# Exploring a helical minibinder for a Pseudomonas CdiI protein

The target, a CdiI immunity protein domain-containing protein from Pseudomonas: MKRNPEYFVLRGLLFLFDIENTRDDEREKTIVSKNVNDKEELTELFEVLMRPEFLSYTEPERQWCIDTLKYYLEVGDDFDAVFKKITTYFDEDVADQRQFMQVLLECLVKYQLEVSKD

The starting design, an 85-residue minibinder: SIEDLKWKERIAVKRVERVLRDLDPPIAERLDALRKRGVVKHGDEVARIAKEAAEKYKGVPDLGPRLKGHTDEFVRLLEELKAAQ

The two are predicted to dock like this:
């Protein structure tokens, strides 16, 4: 069953960075320590925190996340509807929201491919 | 450590801002601007504004107590940072 692209899917992905998601100091320190406007640091942050959460999703849910990112990037969305509704641990505001989402898409596709080969 | 207190202080302000976005967006924007200019440098002004907001909205169910709780945590961290420096 094909699921529709929705902003809440993207907000759900980003909830692990939301300041209302309180877990422990070490996790929060990891998020704060990365410059999310640097592609390498953002990729490292996703590898440490997003990868485990994403891989815990079912295969259809993982595909839904990827399809949603692809859709909104393809139609030229600026992602204000996503970022305006969250407050993150990030020390810097996300300067280029489209680039942030492009990096996220690249990472999720990579993680999905890695899991399929195992 | 002093660096741990600094980032926790910045996060504490963001939590105050988060509640204020629902209660008083202009005040949330003022705190956001002060945080970006430097919470350590402007900590007393942030505390004053947050305390005034907490008093103003103390009667609002759920949000008032949340605002107060986050404000008290920020003040605690600010005082601890001052004592460590």

The site on the target combined helix and loop. A helical stretch supplied Asp25, Glu28, Lys29 and Val32, with Ile19, Glu20 and Thr22 in the preceding loop. Another segment ran from the helical Lys84 and Lys85 into a loop carrying Thr87, Thr88, Tyr89, Phe90, Asp91 and Asp93. The binder faced this surface mainly with its first helix.

All structures and binding outcomes here were predicted from modeled complexes, not measured. Each mutant was made from, and compared with, the best design so far, called the incumbent.

## 1. Threonine in place of Arg15

The prediction placed threonine at binder position 15 far below the incumbent. From helix 1, Arg15 had rested against the target's Ile19, formed a salt bridge with Glu28 and hydrogen-bonded to Tyr89. The mutant had no reliable modeled placement, plausibly because a short, neutral side chain could replace neither arginine's reach nor its charge.

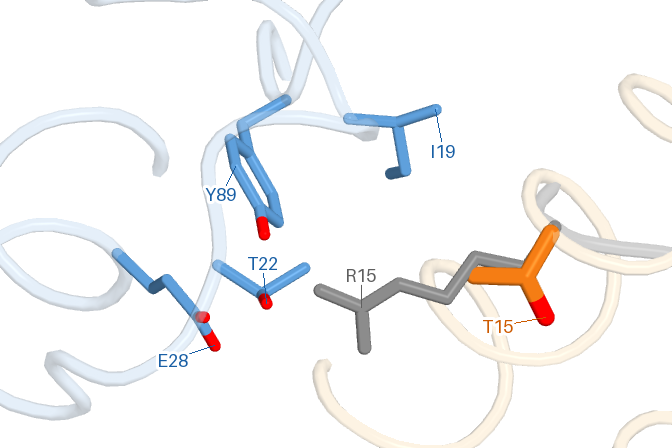
Threonine (orange) in place of the binder's Arg15 (gray), with the target's Ile19, Thr22, Glu28 and Tyr89 in blue. Here and below, any dashes link polar atoms that lie close in one sampled model; the text counts only contacts that most of the models share.

## 2. Leucine in place of Ile11

With leucine in place of Ile11, the binder roughly matched the incumbent in predicted binding. Either side chain nestled against the target's Val32 and Tyr89, suggesting that this hydrophobic patch tolerated different branching in a residue of the same size. With no clear gain, Ile11 stayed.

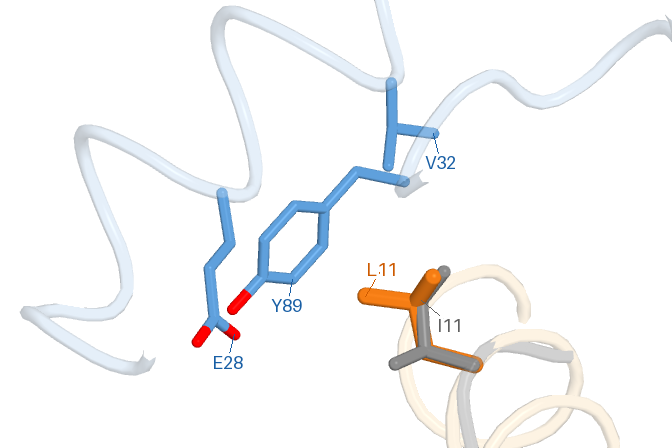
Leucine in place of Ile11, with the target's Glu28, Val32 and Tyr89.

## 3. Leucine in place of Lys14

On this prediction, leucine in place of the binder's Lys14 made binding much weaker. The lysine had lain against the target's Thr87 and donated hydrogen bonds to the backbone of Thr88 and Phe90. Loops often leave backbone carbonyls available to such donors. Leucine's side chain had nothing to offer them, which may explain why no convincing complex emerged.

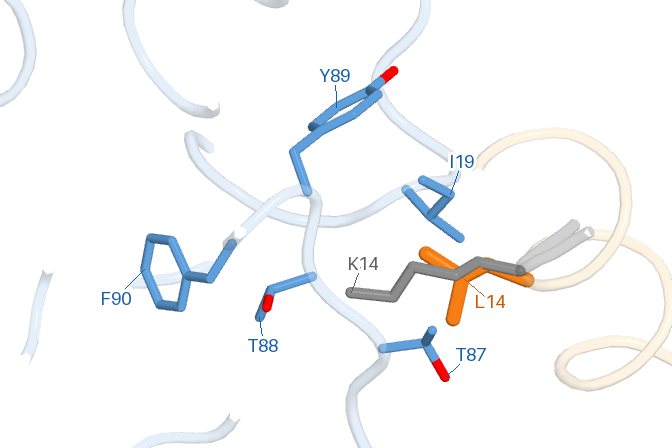
Leucine in place of Lys14, with the target's Ile19 and Thr87 through Phe90.

## 4. Isoleucine in place of Val46

Isoleucine in place of Val46 was predicted to leave the binder better able to bind the target. This position lay in helix 3, and neither residue kept up any contact with the target, so the contacts did not explain the gain. The extra carbon may have improved the binder's own packing. The mutant became the incumbent, carrying Ile46 forward.

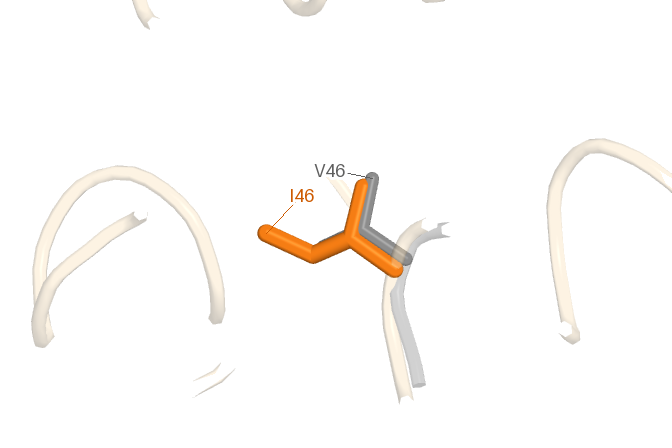
Isoleucine in place of Val46, with no target residue near enough to be drawn.

## 5. Serine in place of Lys14

The computed outcome of serine in place of the binder's Lys14 was a large loss, and the mutant could not be positioned on the target with confidence. Serine can donate a hydrogen bond, but it was probably too short to reach the backbone of the target's Thr88 and Phe90, and it lacked lysine's charge.

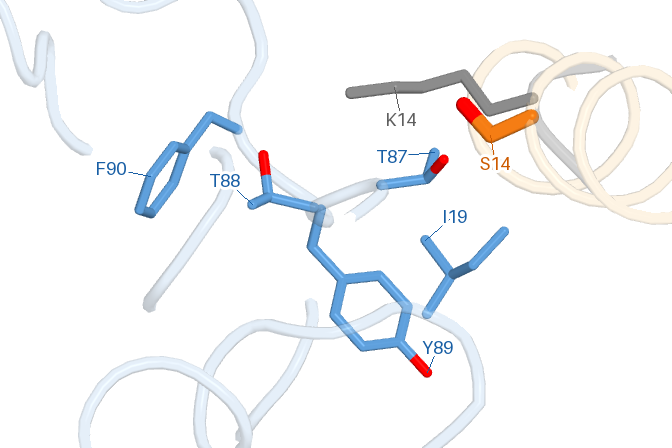
Serine in place of Lys14, with the target's Ile19 and Thr87 through Phe90.

## 6. Leucine in place of Arg18

Modeling put leucine in place of the binder's Arg18 far below the incumbent. This helix 1 arginine had formed a salt bridge with the target's Glu20 and leaned on Thr87. Leucine touched the target's Ile19 and Glu20 but could not pair with the acid's charge. The binder's Arg15 also lost its salt bridge to the target's Glu28, so the cost may have spread beyond the changed position.

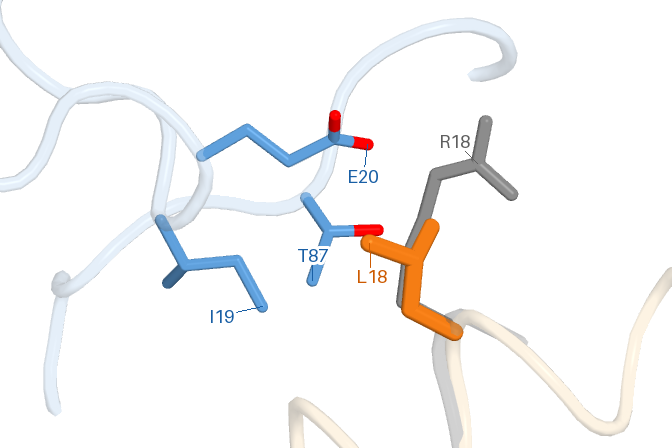
Leucine in place of Arg18, with the target's Ile19, Glu20 and Thr87.

## 7. Lysine in place of Arg18

With lysine in place of Arg18, the binder was predicted to fall far short of the incumbent. Lysine still lay against the target's Glu20 and Thr87, but the salt bridge was gone. Positive charge alone was apparently insufficient: the pairing may have needed arginine's longer reach and broad, flat guanidinium group.

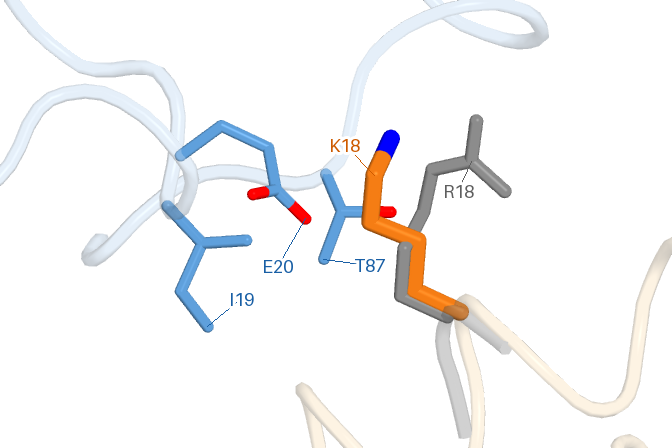
Lysine in place of Arg18, with the target's Ile19, Glu20 and Thr87.

## 8. Arginine in place of Lys14

Arginine in place of the binder's Lys14 was expected to weaken binding greatly. It kept the hydrogen bonds to the backbone of the target's Thr88 and Phe90, while its packing moved from Thr87 to Ile19.

Other binder residues adjusted. Arg18 gained packing against the target's Ile19 and Glu20, Arg21 gained a hydrogen bond to the target's Lys84 backbone, and Arg15 lost its bond to the target's Ile19 backbone. These exchanges did not readily explain so large a drop, though the bulkier group may have fitted the loop less well.

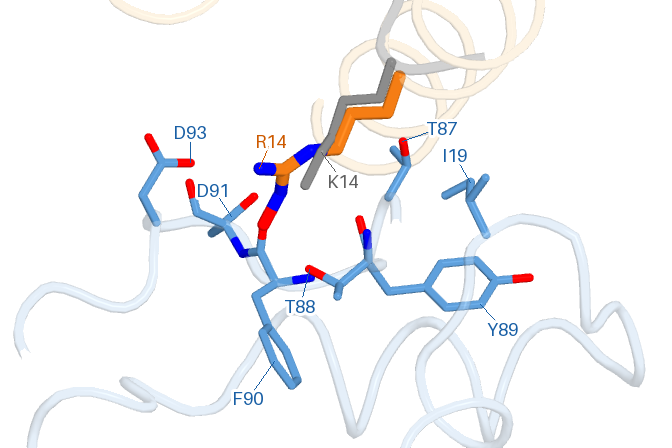
Arginine in place of Lys14, with target residues including Ile19, Thr87, Thr88 and Phe90.

## 9. Tyrosine in place of Arg10

The predicted result of tyrosine in place of the binder's Arg10 was a steep loss of engagement. From helix 1, the arginine had formed a salt bridge with the target's Asp91. The mutant yielded no trustworthy bound arrangement, consistent with a neutral ring being unable to replace that charge pair.

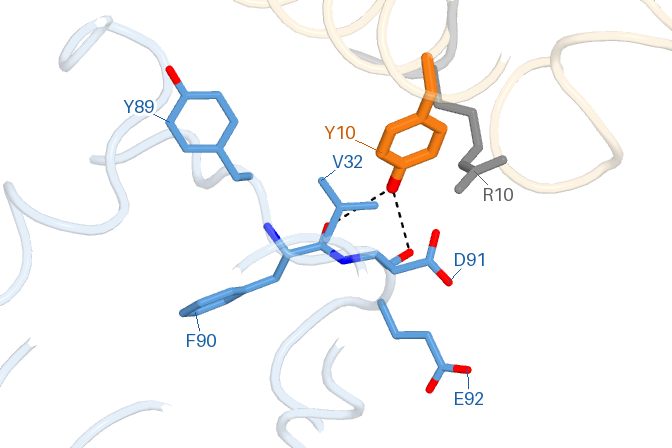
Tyrosine in place of Arg10, with the target's Val32 and Tyr89 through Glu92.

## 10. Leucine in place of Arg10

The calculation ranked leucine in place of the binder's Arg10 far beneath the incumbent. Leucine only grazed the target's Val32, Tyr89 and Asp91. The binder's Trp7 traded contact with the target's Val32 for Asp25, and the binder's Arg18 gained packing against the target's Glu20. As with tyrosine, the missing salt bridge to Asp91 seemed the likeliest cause.

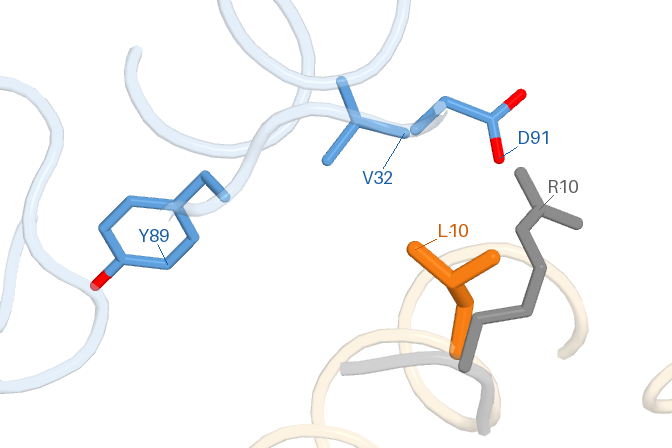
Leucine in place of Arg10, with the target's Val32, Tyr89 and Asp91.

## 11. Serine in place of Asp4

With serine in place of Asp4, the binder trailed the incumbent by a wide predicted margin. Near the start of helix 1, the aspartate had made a salt bridge with the target's Lys29, whereas serine found no lasting contact. Even on a largely acidic site, pairing with this basic residue appeared to matter.

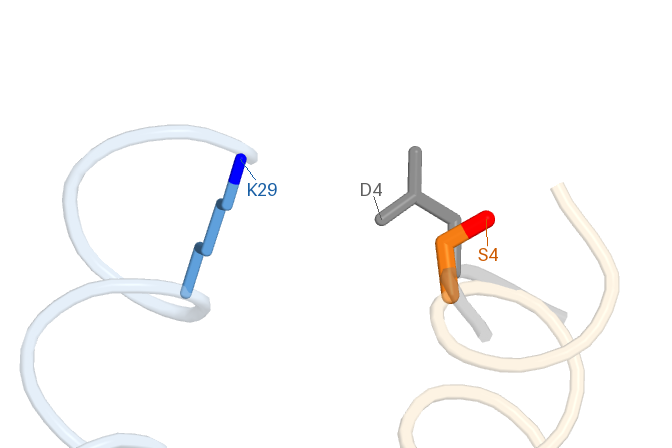
Serine in place of Asp4, with the target's Lys29.

## 12. Asparagine in place of Arg15

In the model, asparagine in place of the binder's Arg15 made binding far weaker. The incumbent's arginine had paired with the target's Glu28, hydrogen-bonded to Tyr89 and the Ile19 backbone, and rested against Ile19. Like threonine, asparagine left the binder's placement uncertain, suggesting that polarity without length and charge could not serve these partners.

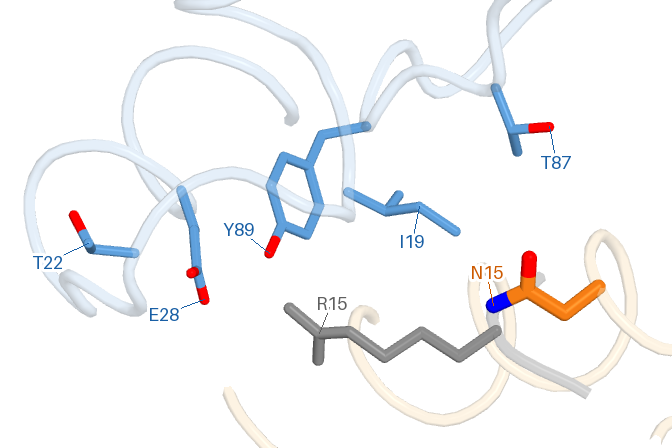
Asparagine in place of Arg15, with target residues including Ile19, Glu28 and Tyr89.

## 13. Histidine in place of Trp7

Histidine in place of Trp7 was expected to leave the binder much less able to bind. Tryptophan's broad ring, on helix 1, had covered the target's Glu28, Lys29 and Val32. Histidine still touched Glu28 and Val32 and added hydrogen bonds to the target's Glu28 and Asp91, but no longer met Lys29.

The binder also lost the salt bridge from Asp4 to the target's Lys29 and the packing of Ile11 against the target's Val32. The new hydrogen bonds apparently could not make up for a smaller ring and these neighboring losses.

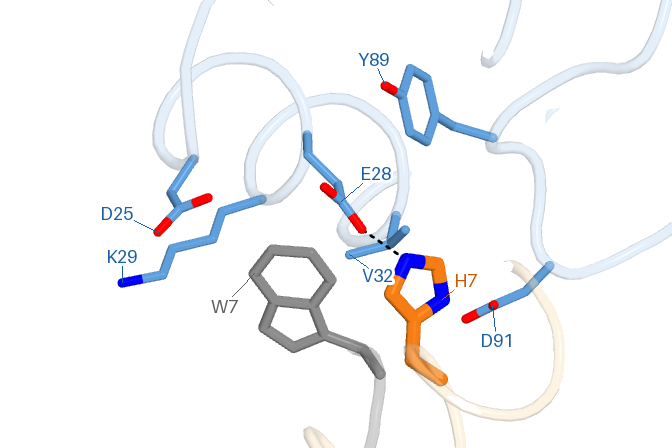
Histidine in place of Trp7, with target residues including Glu28, Lys29, Val32 and Asp91.

## 14. Methionine in place of Glu17

The computed outcome of methionine in place of the binder's Glu17 was an improvement. Although on helix 1, neither residue touched the target consistently. Elsewhere, the binder's Trp7, Arg10 and Arg18 gained packing against the target's Asp25, Asp91 and Ile19, respectively. Its Ile11 lost contact with the target's Val32, its Lys14 left the target's Thr87, and its Arg15 lost the hydrogen bond to the target's Ile19 backbone.

These mixed shifts offered no clear explanation, though removing a negative charge near an acidic surface may have helped. The mutant became the incumbent, with Met17 joining Ile46.

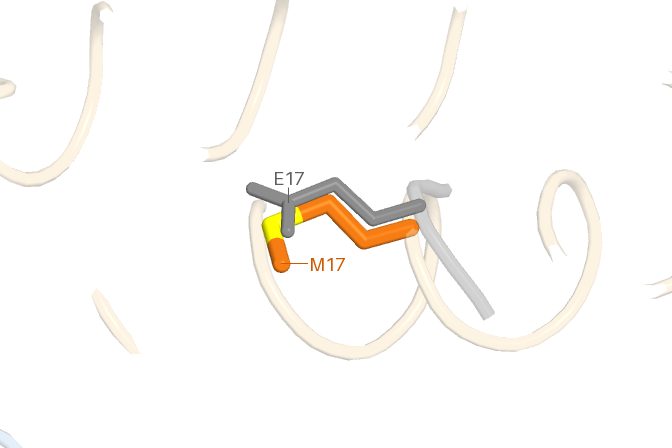
Methionine in place of Glu17, with no target residue near enough to be drawn.

## 15. Glutamate in place of Lys14

The prediction put glutamate in place of the binder's Lys14 far below the new incumbent. The lysine now rested against the target's Ile19 and still bonded to the backbone of Thr88 and Phe90. Glutamate gave no dependable complex, probably because its carboxylate could not donate hydrogen bonds to those carbonyls and brought negative charge toward an acidic loop.

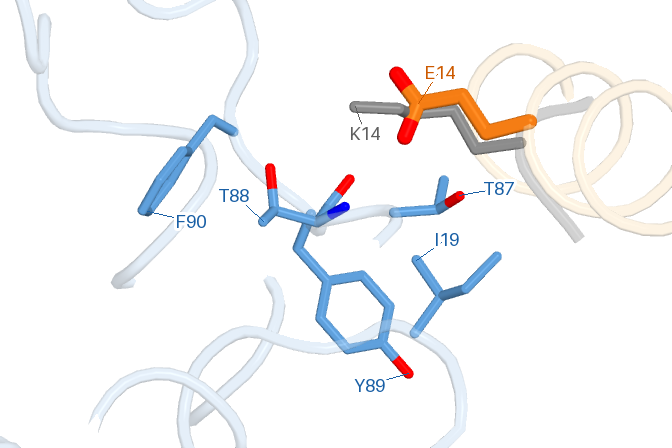
Glutamate in place of Lys14, with the target's Ile19 and Thr87 through Phe90.

## 16. Leucine in place of Lys14, alongside Met17 and Ile46

With leucine in place of Lys14 in this background, the binder was predicted to underperform the incumbent severely. As in mutant 3, no credible bound position emerged. Although the lysine had touched the target's hydrophobic Ile19, a purely nonpolar replacement apparently could not compensate for the lost bonds to the target's backbone.

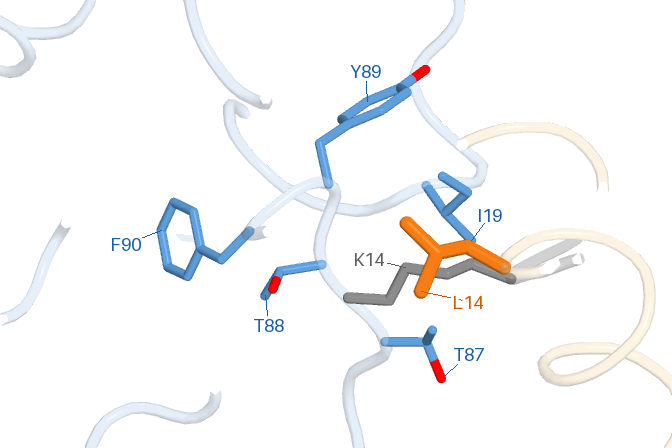
Leucine in place of Lys14, with the target's Ile19, Thr87, Thr88, Tyr89 and Phe90.

## The best design and what the predictions favored

The best design was mutant 14, which combined methionine in place of Glu17 with isoleucine in place of Val46. Its predicted binding was far better than that of the starting design, and its interface was modeled with confidence.

Its sequence: SIEDLKWKERIAVKRVMRVLRDLDPPIAERLDALRKRGVVKHGDEIARIAKEAAEKYKGVPDLGPRLKGHTDEFVRLLEELKAAQ

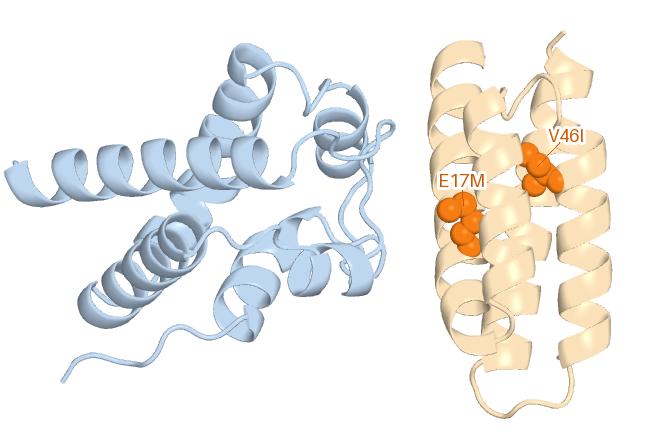
The final complex, with the target pale blue, the binder pale orange and the changed side chains, Met17 and Ile46, as orange spheres.

The predictions favored a largely basic helix with specific side chains at its center. The binder's Arg10, Arg15 and Arg18 paired with the target's Asp91, Glu28 and Glu20, respectively, while its Lys14 bonded to the target's backbone at Thr88 and Phe90. Earlier in the helix, they favored an acid at position 4, facing the target's Lys29, and a broad aromatic ring at position 7. Position 11, against the target's Tyr89, accepted either isoleucine or leucine.

Other contacts in the final model went untested. The binder's Lys8 paired with the target's Asp25, its Arg35 and Lys36 with the target's Asp93, and its Arg66 with the target's Glu20. The binder's Arg21 hydrogen-bonded to the target's Lys85 through Thr87, while the binder's Asp32 sat near the like-charged Asp93 of the target, a possible liability.

The predictions disfavored neutralizing the tested charged contacts, reversing the charge at binder position 14 or shrinking the ring at position 7. Even exchanging lysine and arginine at positions 14 and 18 was costly. They favored keeping those side chains intact and seeking gains at positions without steady target contact, where both improvements arose.